# Designing an antibody Fv against a bacterial DprA winged helix domain-containing protein

Target sequence: MLREFKIQKSKVKSESQKFANLSKDEMRIVRVLENESLQFDEIVRKLKIDSAKLGTILSFMEVKGLLKNSGGSYSLSN

Starting Fv: VH: QVQLVQSGAEVKKPGSSVKVSCKASGYTYTINLIHWVRQAPGQGLEWIGYIILIIGGTEYNQNFKDKATITADESTNTAYMELSSLRSEDTAFYFCARGLSYLDYWGQGTTVTVSS VL: DIQLTQSPSSLSASVGDRVTMSCKSSQSIYDDDLEKYFLAWYQQKPGKAPKLLIYWASKLKSGVPSRFSGSGSGTDFTLTISSLQPEDIATYYCHQYLDLPTFGGGTKLEIK

Predicted starting complex, target first:
Amino acid sequence: MLREFKIQKSKVKSESQKFANLSKDEMRIVRVLENESLQFDEIVRKLKIDSAKLGTILSFMEVKGLLKNSGGSYSLSN
Amino acid sequence: QVQLVQSGAEVKKPGSSVKVSCKASGYTYTINLIHWVRQAPGQGLEWIGYIILIIGGTEYNQNFKDKATITADESTNTAYMELSSLRSEDTAFYFCARGLSYLDYWGQGTTVTVSS
Amino acid sequence: DIQLTQSPSSLSASVGDRVTMSCKSSQSIYDDDLEKYFLAWYQQKPGKAPKLLIYWASKLKSGVPSRFSGSGSGTDFTLTISSLQPEDIATYYCHQYLDLPTFGGGTKLEIK
Repeated sequence: MLREFKIQKSKVKSESQKFANLSKDEMRIVRVLENESLQFDEIVRKLKIDSAKLGTILSFMEVKGLLKNSGGSYSLSN
Repeated sequence: QVQLVQSGAEVKKPGSSVKVSCKASGYTYTINLIHWVRQAPGQGLEWIGYIILIIGGTEYNQNFKDKATITADESTNTAYMELSSLRSEDTAFYFCARGLSYLDYWGQGTTVTVSS
Repeated sequence: DIQLTQSPSSLSASVGDRVTMSCKSSQSIYDDDLEKYFLAWYQQKPGKAPKLLIYWASKLKSGVPSRFSGSGSGTDFTLTISSLQPEDIATYYCHQYLDLPTFGGGTKLEIK
């Protein structure tokens, strides 16, 4: 019984650690926003990434506190 | 201003381990990468890996995957690199450096000497 | 991995000379997103950490003397010092950051 709880907690923590790093697309976004702010459409043009996919990625990065959106302009959080 | 301050020189015996620290201070983005770079005496620069301080995510040069372990303490803005199973060829200068891309700020370097 | 080959491995020149050194990449290091070559140049003086001079192949870092310049395209890159000064004695490294970072082997610059 205690062993089963231990295994479950370990498994959940392992999965959380599995997603700690930035994806390739997230790193691309970070690099284009270094020292500048870009509108959504400008990011779509630069990365040539599907706009629905980009919207999802940007939303996750905002939730993680890596980006900020001010009036439709994205920049790296300080 | 941005500053990277590394821990002091280390003299170690073969088979032991060493942990070098790199404290970042000054302005930076929430996302911040600390890289580790090796330079054997009289030799060139060799990239070891990086850590993303706020997340803890790492990337490694495959040649160092079994030698180096990079960690961080976000609360103190400090990155660490542990070198395991030290051998004489691990004797080198070890630098930390900051950059999302190019490396714009460097620590002063830490000498690690491995000798019997 | 992307390998960088620097030449010459060492170089001697006189104060006031125009100095050039080469860095060649094993494949393209052009970033389509930023439309820049992801190549940087560093200066390392004996006993010191490297210092960034140039990034994006040709962009001079703020505070670096204007006698330093970078150029190149494709896989061939050059660092130039327009008028060599005594304080430019150093080893110079190129660095690519398009993929997993790599450094060139260095060019050691000495004064005659």

All structures and binding outcomes here are computed, not measured. Numbering is sequential along each chain; residues marked HC (heavy chain) or LC (light chain) are the binder's, and the rest are the target's.

## HC T to R at position 58, HC L to S at position 100

The predicted outcome of these changes is a large loss of binding. In CDR-H2, HC T58 has a backbone hydrogen bond to N21, whereas arginine finds no lasting partner. In CDR-H3, HC L100 rests against V30 and E34 and bonds through its backbone to R31. The serine instead meets L22, S23 and E26 in a different pose, perhaps because a hydrophobic anchor is gone. The starting Fv remains the parent sequence.

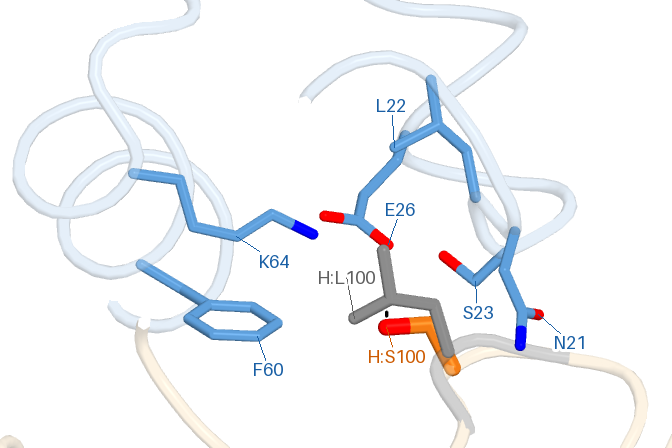
HC L to S at position 100 near L22, S23 and E26, with the old binder laid onto the new pose; the old side chain is gray, the new one orange and target residues blue. Each close-up shows one of several predicted models, with close polar atoms joined by dashes; the text follows the consensus of the predictions, so the two can differ.

## HC I to F at position 55, LC L to F at position 34

For this pair, the prediction is worse binding. HC I55 touches L22, while phenylalanine also reaches F19, A20 and L66. In CDR-L1, the ring at LC 34 keeps leucine's contact with V32 and adds R28, R31 and L47. Extra contact does not explain a loss, although HC D104 now sits near the similarly charged E34. Neither change is kept.

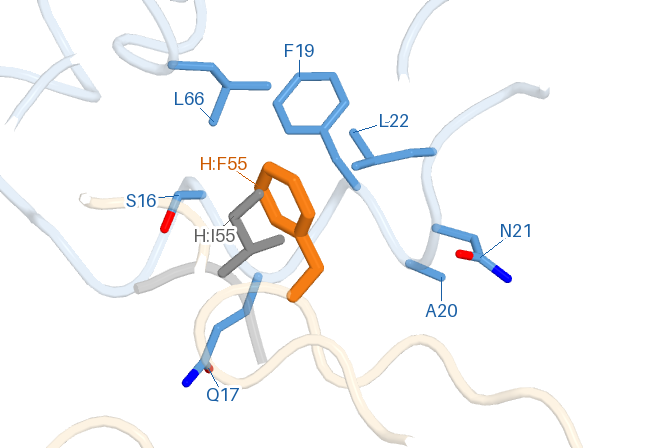
HC I to F at position 55, with F19, A20, L22 and L66.

## HC Y to Q at position 27, LC D to K at position 33

Making these changes should weaken binding greatly. HC 27, in CDR-H1, goes from no stable contact to grazing N78. LC D33 forms a salt bridge with R28, so lysine sets one positive charge beside another, a plausible cause. The pose shifts, HC I52 leaves L22, and LC Y97 loses its bond to R31. The parent sequence stands.

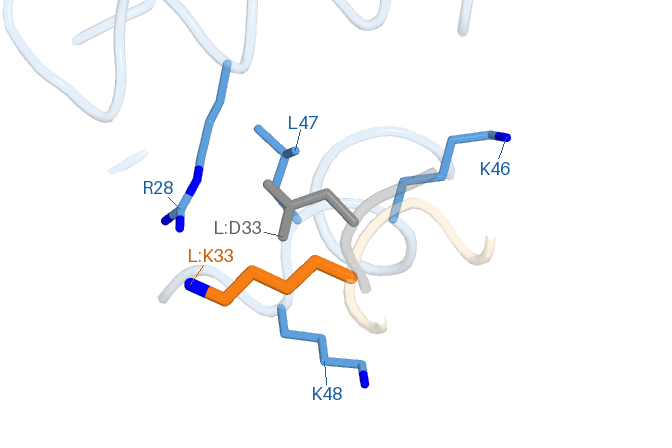
LC D to K at position 33 near R28, K46, L47 and K48, with the old binder laid onto the new pose.

## HC I to P at position 52, LC Y to R at position 97

The computed outcome is a large loss of binding. In the parent sequence, HC I52 lies against L22, and LC Y97 in CDR-L3 bonds through its backbone to R31. The candidate cannot be placed reliably and is dropped. Proline may distort CDR-H2, and arginine may be repelled by R31.

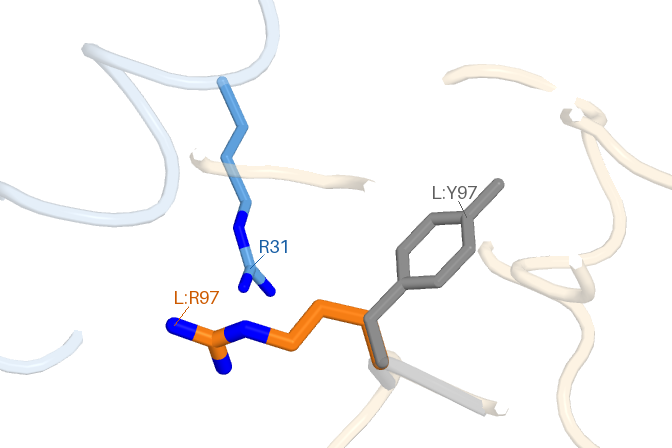
LC Y to R at position 97 beside R31, with the variant laid onto the earlier pose.

## HC I to L at position 52, LC Y to K at position 97

Here the prediction is much worse binding. The same contacts with L22 and R31 are at stake, and again no dependable pose emerges. Leucine is a mild substitution, so suspicion falls on the positive charge near R31, though neither change is tested alone. Both are discarded.

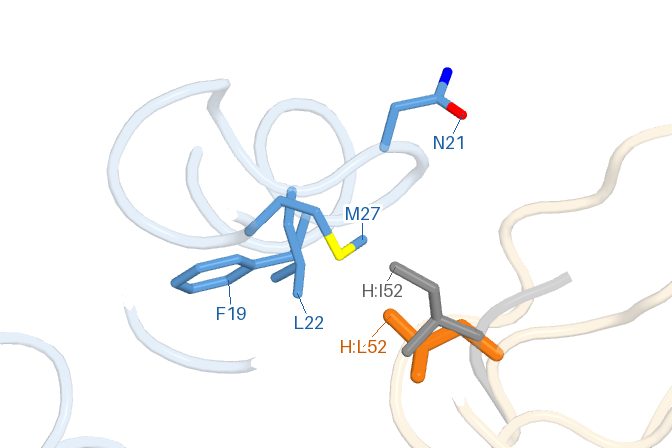
HC I to L at position 52, with F19, N21, L22 and M27.

## HC G to Q at position 57, LC Y to F at position 97

Adding these changes should make binding tighter. HC G57 only brushes N21, but glutamine lies along N21 and L22, its amide hydrogen bonding to the L22 backbone. LC F97 lacks tyrosine's backbone bond to R31 in this model. Elsewhere, HC S101 switches from R31 to E34, HC Y102 bonds to N35, HC I31 reaches L66, and HC T58 releases N21. Filling the space beside the target loop may help, but the credit belongs to the pair. This candidate becomes the parent sequence.

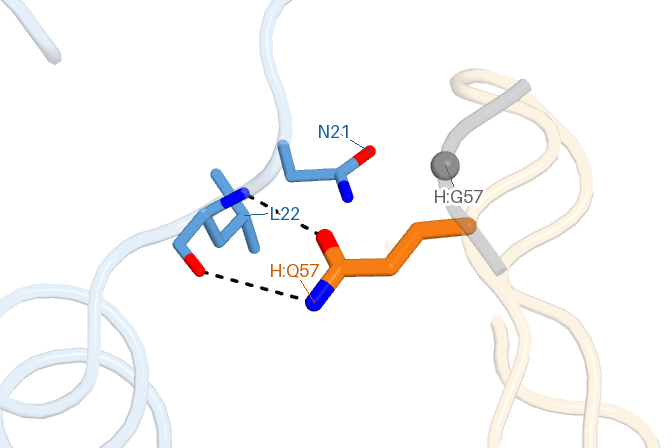
HC G to Q at position 57, with N21 and L22.

## HC S to N at position 101, LC D to E at position 33

The predicted outcome is a gain in binding. HC S101 bonds only to E34. Asparagine, whose amide can both donate and accept hydrogen bonds, keeps E34 and engages the side chain and backbone of R31. The longer acid at LC 33 trades R28 and L47 for contact with K46 and a salt bridge to K48, while LC L34 also reaches K46. Either change could contribute, and both enter the parent sequence.

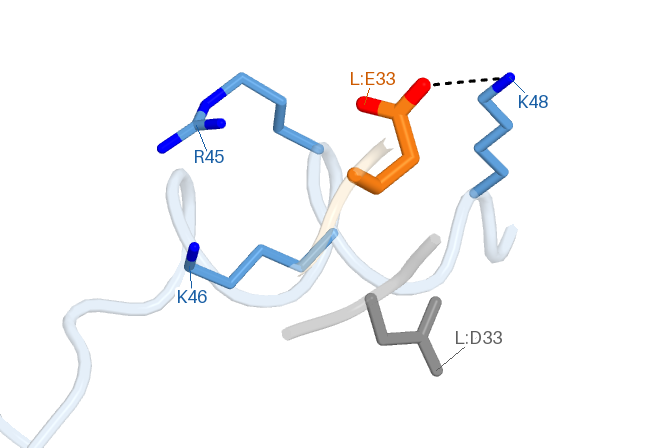
LC D to E at position 33 near R45, K46 and K48, with the old binder laid onto the new pose.

## HC N to G at position 101, LC K to F at position 36

The prediction for this candidate is far worse binding. Glycine removes the amide that links R31 and E34, while the lysine replaced at LC 36 hardly reaches E36. With no trustworthy pose, the lost amide is only the likelier explanation. The parent sequence is unchanged.

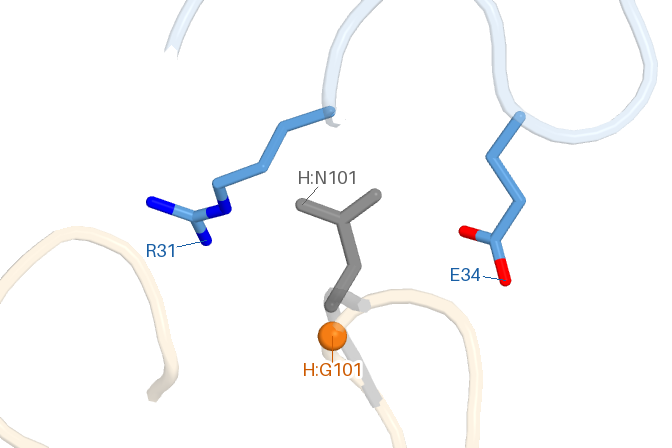
HC N to G at position 101 near R31 and E34, with the variant laid onto the earlier pose.

## HC I to V at position 55, HC Y to V at position 102

These two valines should weaken binding. HC I55 now touches F19 and L22; the shorter valine exchanges F19 for N21. HC Y102 leans on E34 and hydrogen bonds to N35, and valine does neither, probably lacking the reach and the hydroxyl. HC I52 and LC L34 also let go of L22 and V32, respectively. The candidate is set aside.

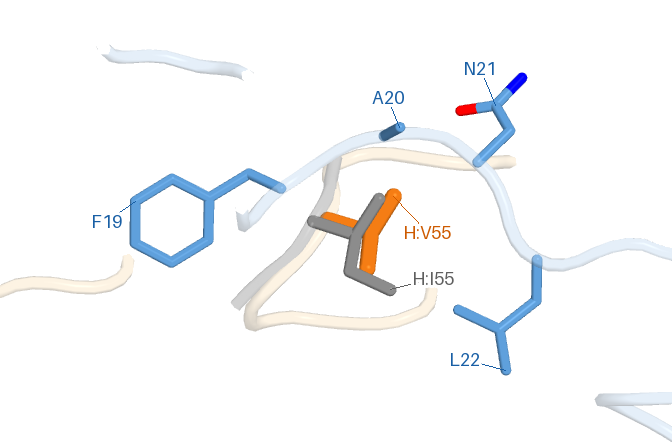
HC I to V at position 55, with F19, N21 and L22.

## HC Y to S at position 29, LC F to I at position 97

The modelled outcome is a large loss of binding. HC Y29 bonds to the backbone and side chain of N35 and rests on the strand residue L76. Serine, apparently too short, only skims L76, S77 and N78. LC F97, which has a backbone bond to R31 in the current parent sequence, gives way to an isoleucine in faint contact. HC L100 loses its R31 bond too. Neither change is retained.

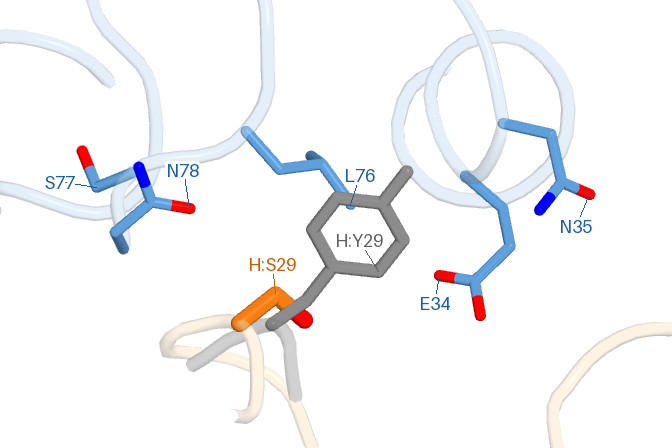
HC Y to S at position 29, with N35, L76, S77 and N78.

## HC Y to V at position 29, HC N to T at position 101

For these changes, the prediction is much worse binding. No reliable complex forms in the model. Valine presumably cannot span N35 and L76 as tyrosine does, and threonine lacks the amide that joins R31 and E34. The parent sequence stays.

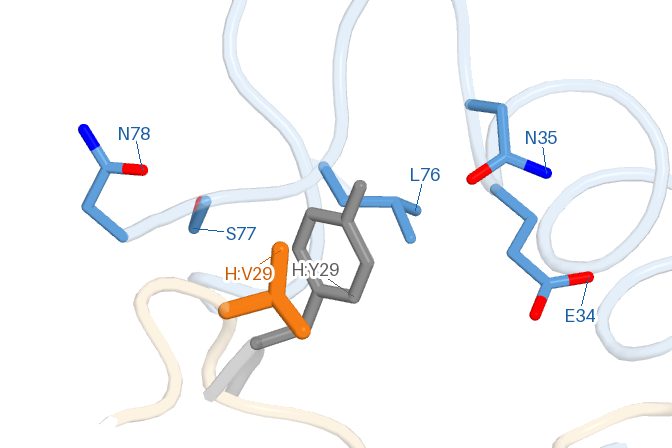
HC Y to V at position 29, with E34, N35 and L76.

## HC I to L at position 55, HC Y to W at position 102

Introducing this pair should make binding weaker. HC L55 keeps L22 but loses F19. HC W102 holds neither E34 nor N35, and the pose shifts, suggesting that an aromatic ring alone cannot stand in for tyrosine. The candidate is dropped.

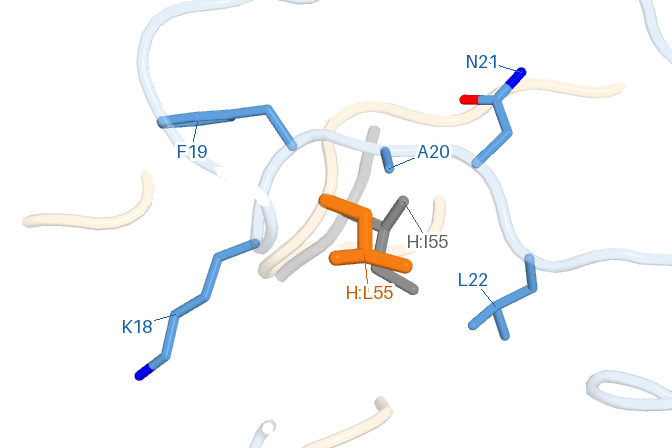
HC I to L at position 55, with F19 and L22.

## HC I to E at position 54, HC Q to L at position 57

The expected outcome is a large loss of binding. Glutamate puts a charge where HC I54 grazes the hydrophobic F19, and leucine's side chain cannot hydrogen bond to the L22 backbone. Either could matter, but the pose is too uncertain to tell. Neither is carried forward.

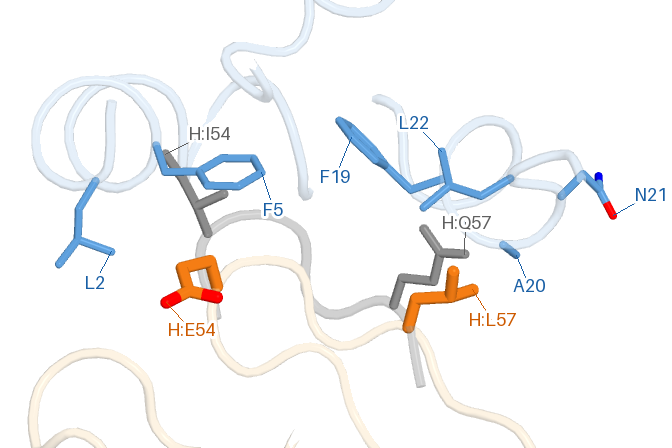
HC Q to L at position 57 and HC I to E at position 54, with F19, N21 and L22.

## HC I to L at position 31, HC L to N at position 33

The prediction is far worse binding. HC I31 covers V30 and L66, and HC L33 touches M27. The candidate adopts another pose, with HC L31 against F60, V63 and K64 and HC N33 unengaged. These hydrophobic contacts probably help seat the Fv on the helix. The parent sequence holds.

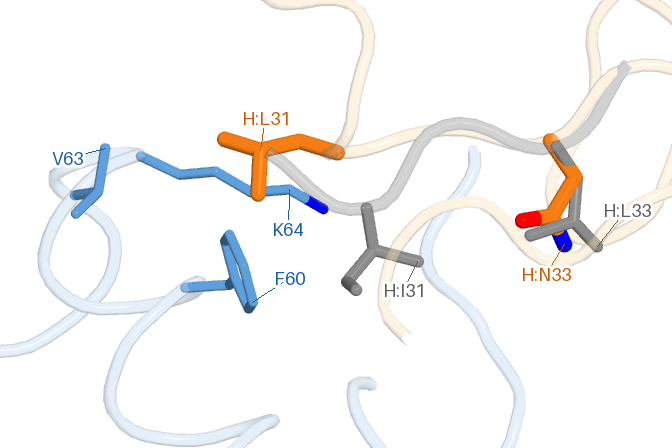
HC I to L at position 31 and HC L to N at position 33 near F60, V63 and K64, with the old binder laid onto the new pose.

## HC T to W at position 30, HC Q to M at position 57

These changes should weaken binding substantially. HC T30 fits against S77 and hydrogen bonds to its backbone, where tryptophan may be too bulky. Methionine, like leucine, lacks glutamine's amide for the L22 backbone. The model settles on no credible pose, and both changes are discarded.

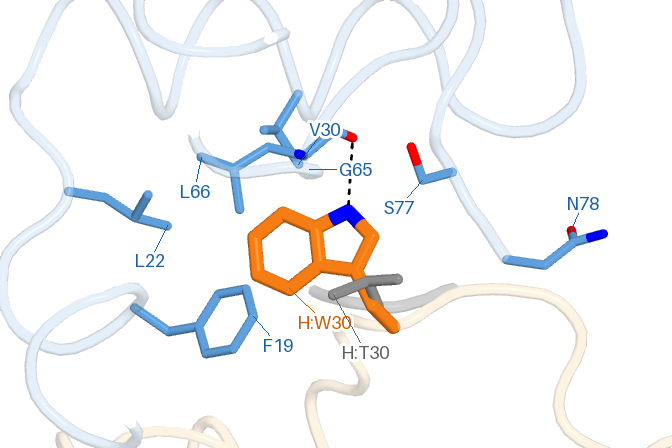
HC T to W at position 30, with L66, S77 and N78.

## HC Y to H at position 27, HC Y to G at position 102

The computed outcome is a large loss of binding. HC Y27 by now hydrogen bonds to N78, which histidine scarcely reaches. Glycine gives up tyrosine's hold on E34 and N35. The pose shifts, separating HC Q57 from L22 and breaking HC N101's bond to R31, and new backbone bonds to E34 apparently cannot compensate. The candidate is not kept.

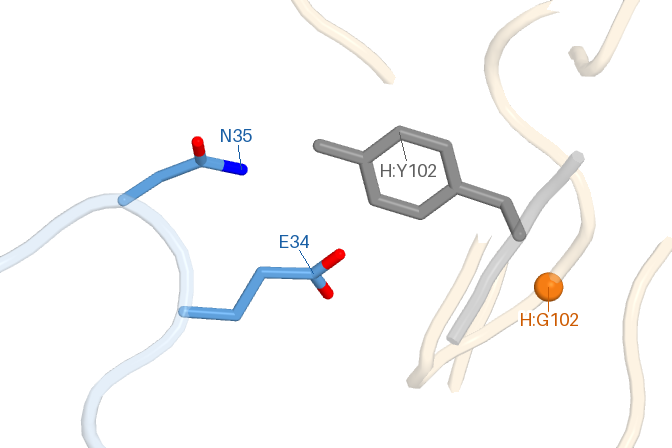
HC Y to G at position 102, with E34 and N35.

## HC T to E at position 30, HC Y to G at position 102

For this pair, the prediction is much worse binding. HC E30 keeps the backbone pairing with S77 and gains a salt bridge to K13, but HC G102 again has no partner. The pose shifts, with the same losses at L22 and R31, implicating the shared glycine without isolating it. The parent sequence remains.

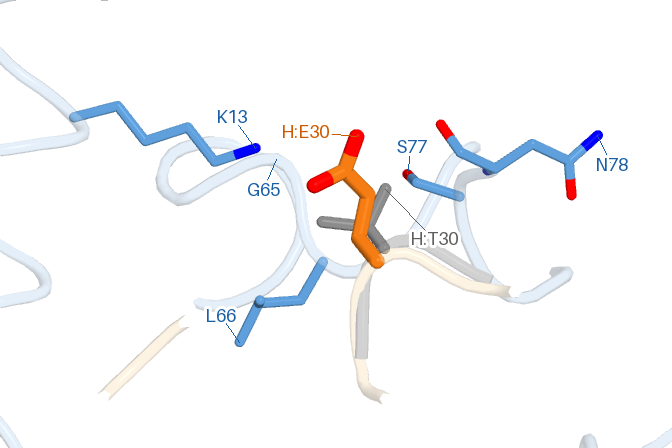
HC T to E at position 30, with K13, S77 and N78.

## HC Y to T at position 29, HC L to M at position 100

Adding these changes should make binding far weaker. HC T29 keeps L76 but loses N35. HC M100 preserves leucine's contacts and extends to L76, yet HC Y102 comes off E34 and LC E33 loses its K48 salt bridge. Losing N35 is a plausible cause, consistent with the other short residues tried at HC 29. The candidate is dropped.

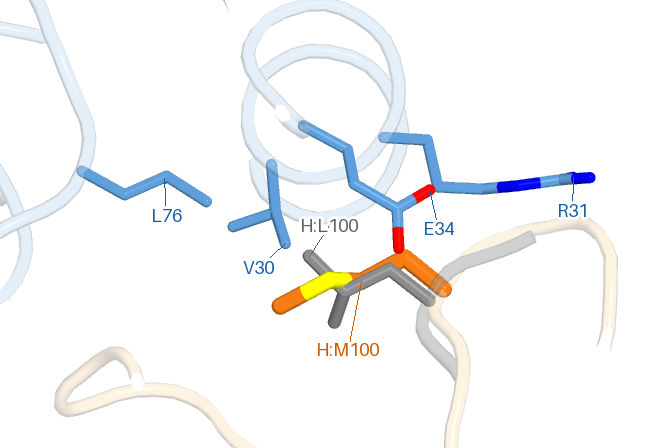
HC L to M at position 100, with V30, R31, E34 and L76.

## The resulting design

The best design carries HC G to Q at position 57, HC S to N at position 101, LC D to E at position 33 and LC Y to F at position 97. It is predicted to bind far better than the start, with a confidently modelled interface.

Final sequence: VH: QVQLVQSGAEVKKPGSSVKVSCKASGYTYTINLIHWVRQAPGQGLEWIGYIILIIGQTEYNQNFKDKATITADESTNTAYMELSSLRSEDTAFYFCARGLNYLDYWGQGTTVTVSS VL: DIQLTQSPSSLSASVGDRVTMSCKSSQSIYDDELEKYFLAWYQQKPGKAPKLLIYWASKLKSGVPSRFSGSGSGTDFTLTISSLQPEDIATYYCHQFLDLPTFGGGTKLEIK

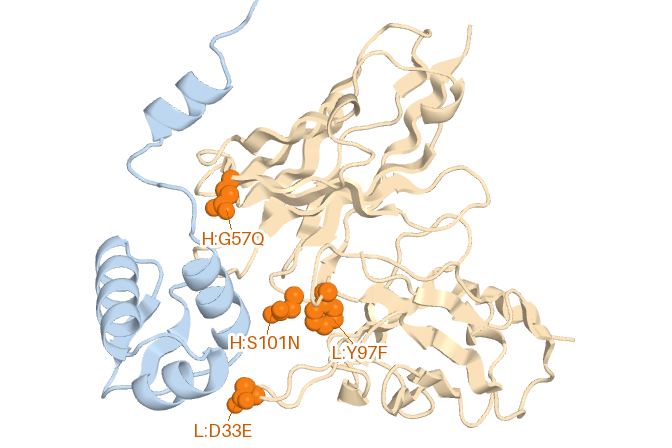
The whole final complex, with the target pale blue, the binder pale orange and the changed side chains as orange spheres.

## What the predictions favor

Since changes come in pairs, preferences at single positions are inferences. Along the target helix, the predictions favor aliphatic side chains at HC 31, 33 and 100 and LC 34, covering M27, V30 and V32. The neighboring polar residues suit asparagine at HC 101, linking R31 and E34, and tyrosines at HC 29 and 102, both reaching N35.

At the target's C-terminus, HC Y27 and the compact HC T30 hold N78 and S77. The loop from F19 to L22 suits isoleucines at HC 52 and 55, with glutamine at HC 57 bonding to its backbone. On the light chain, the predictions favor an acid at LC 33 near K46 and K48, and phenylalanine at LC 97 beside R31.

They disfavor positive charges at LC 33 or 97, replacing the interface tyrosines, and removing the amides at HC 57 or 101. Bulkier residues that merely add contacts bring no predicted gain in the pairs tried.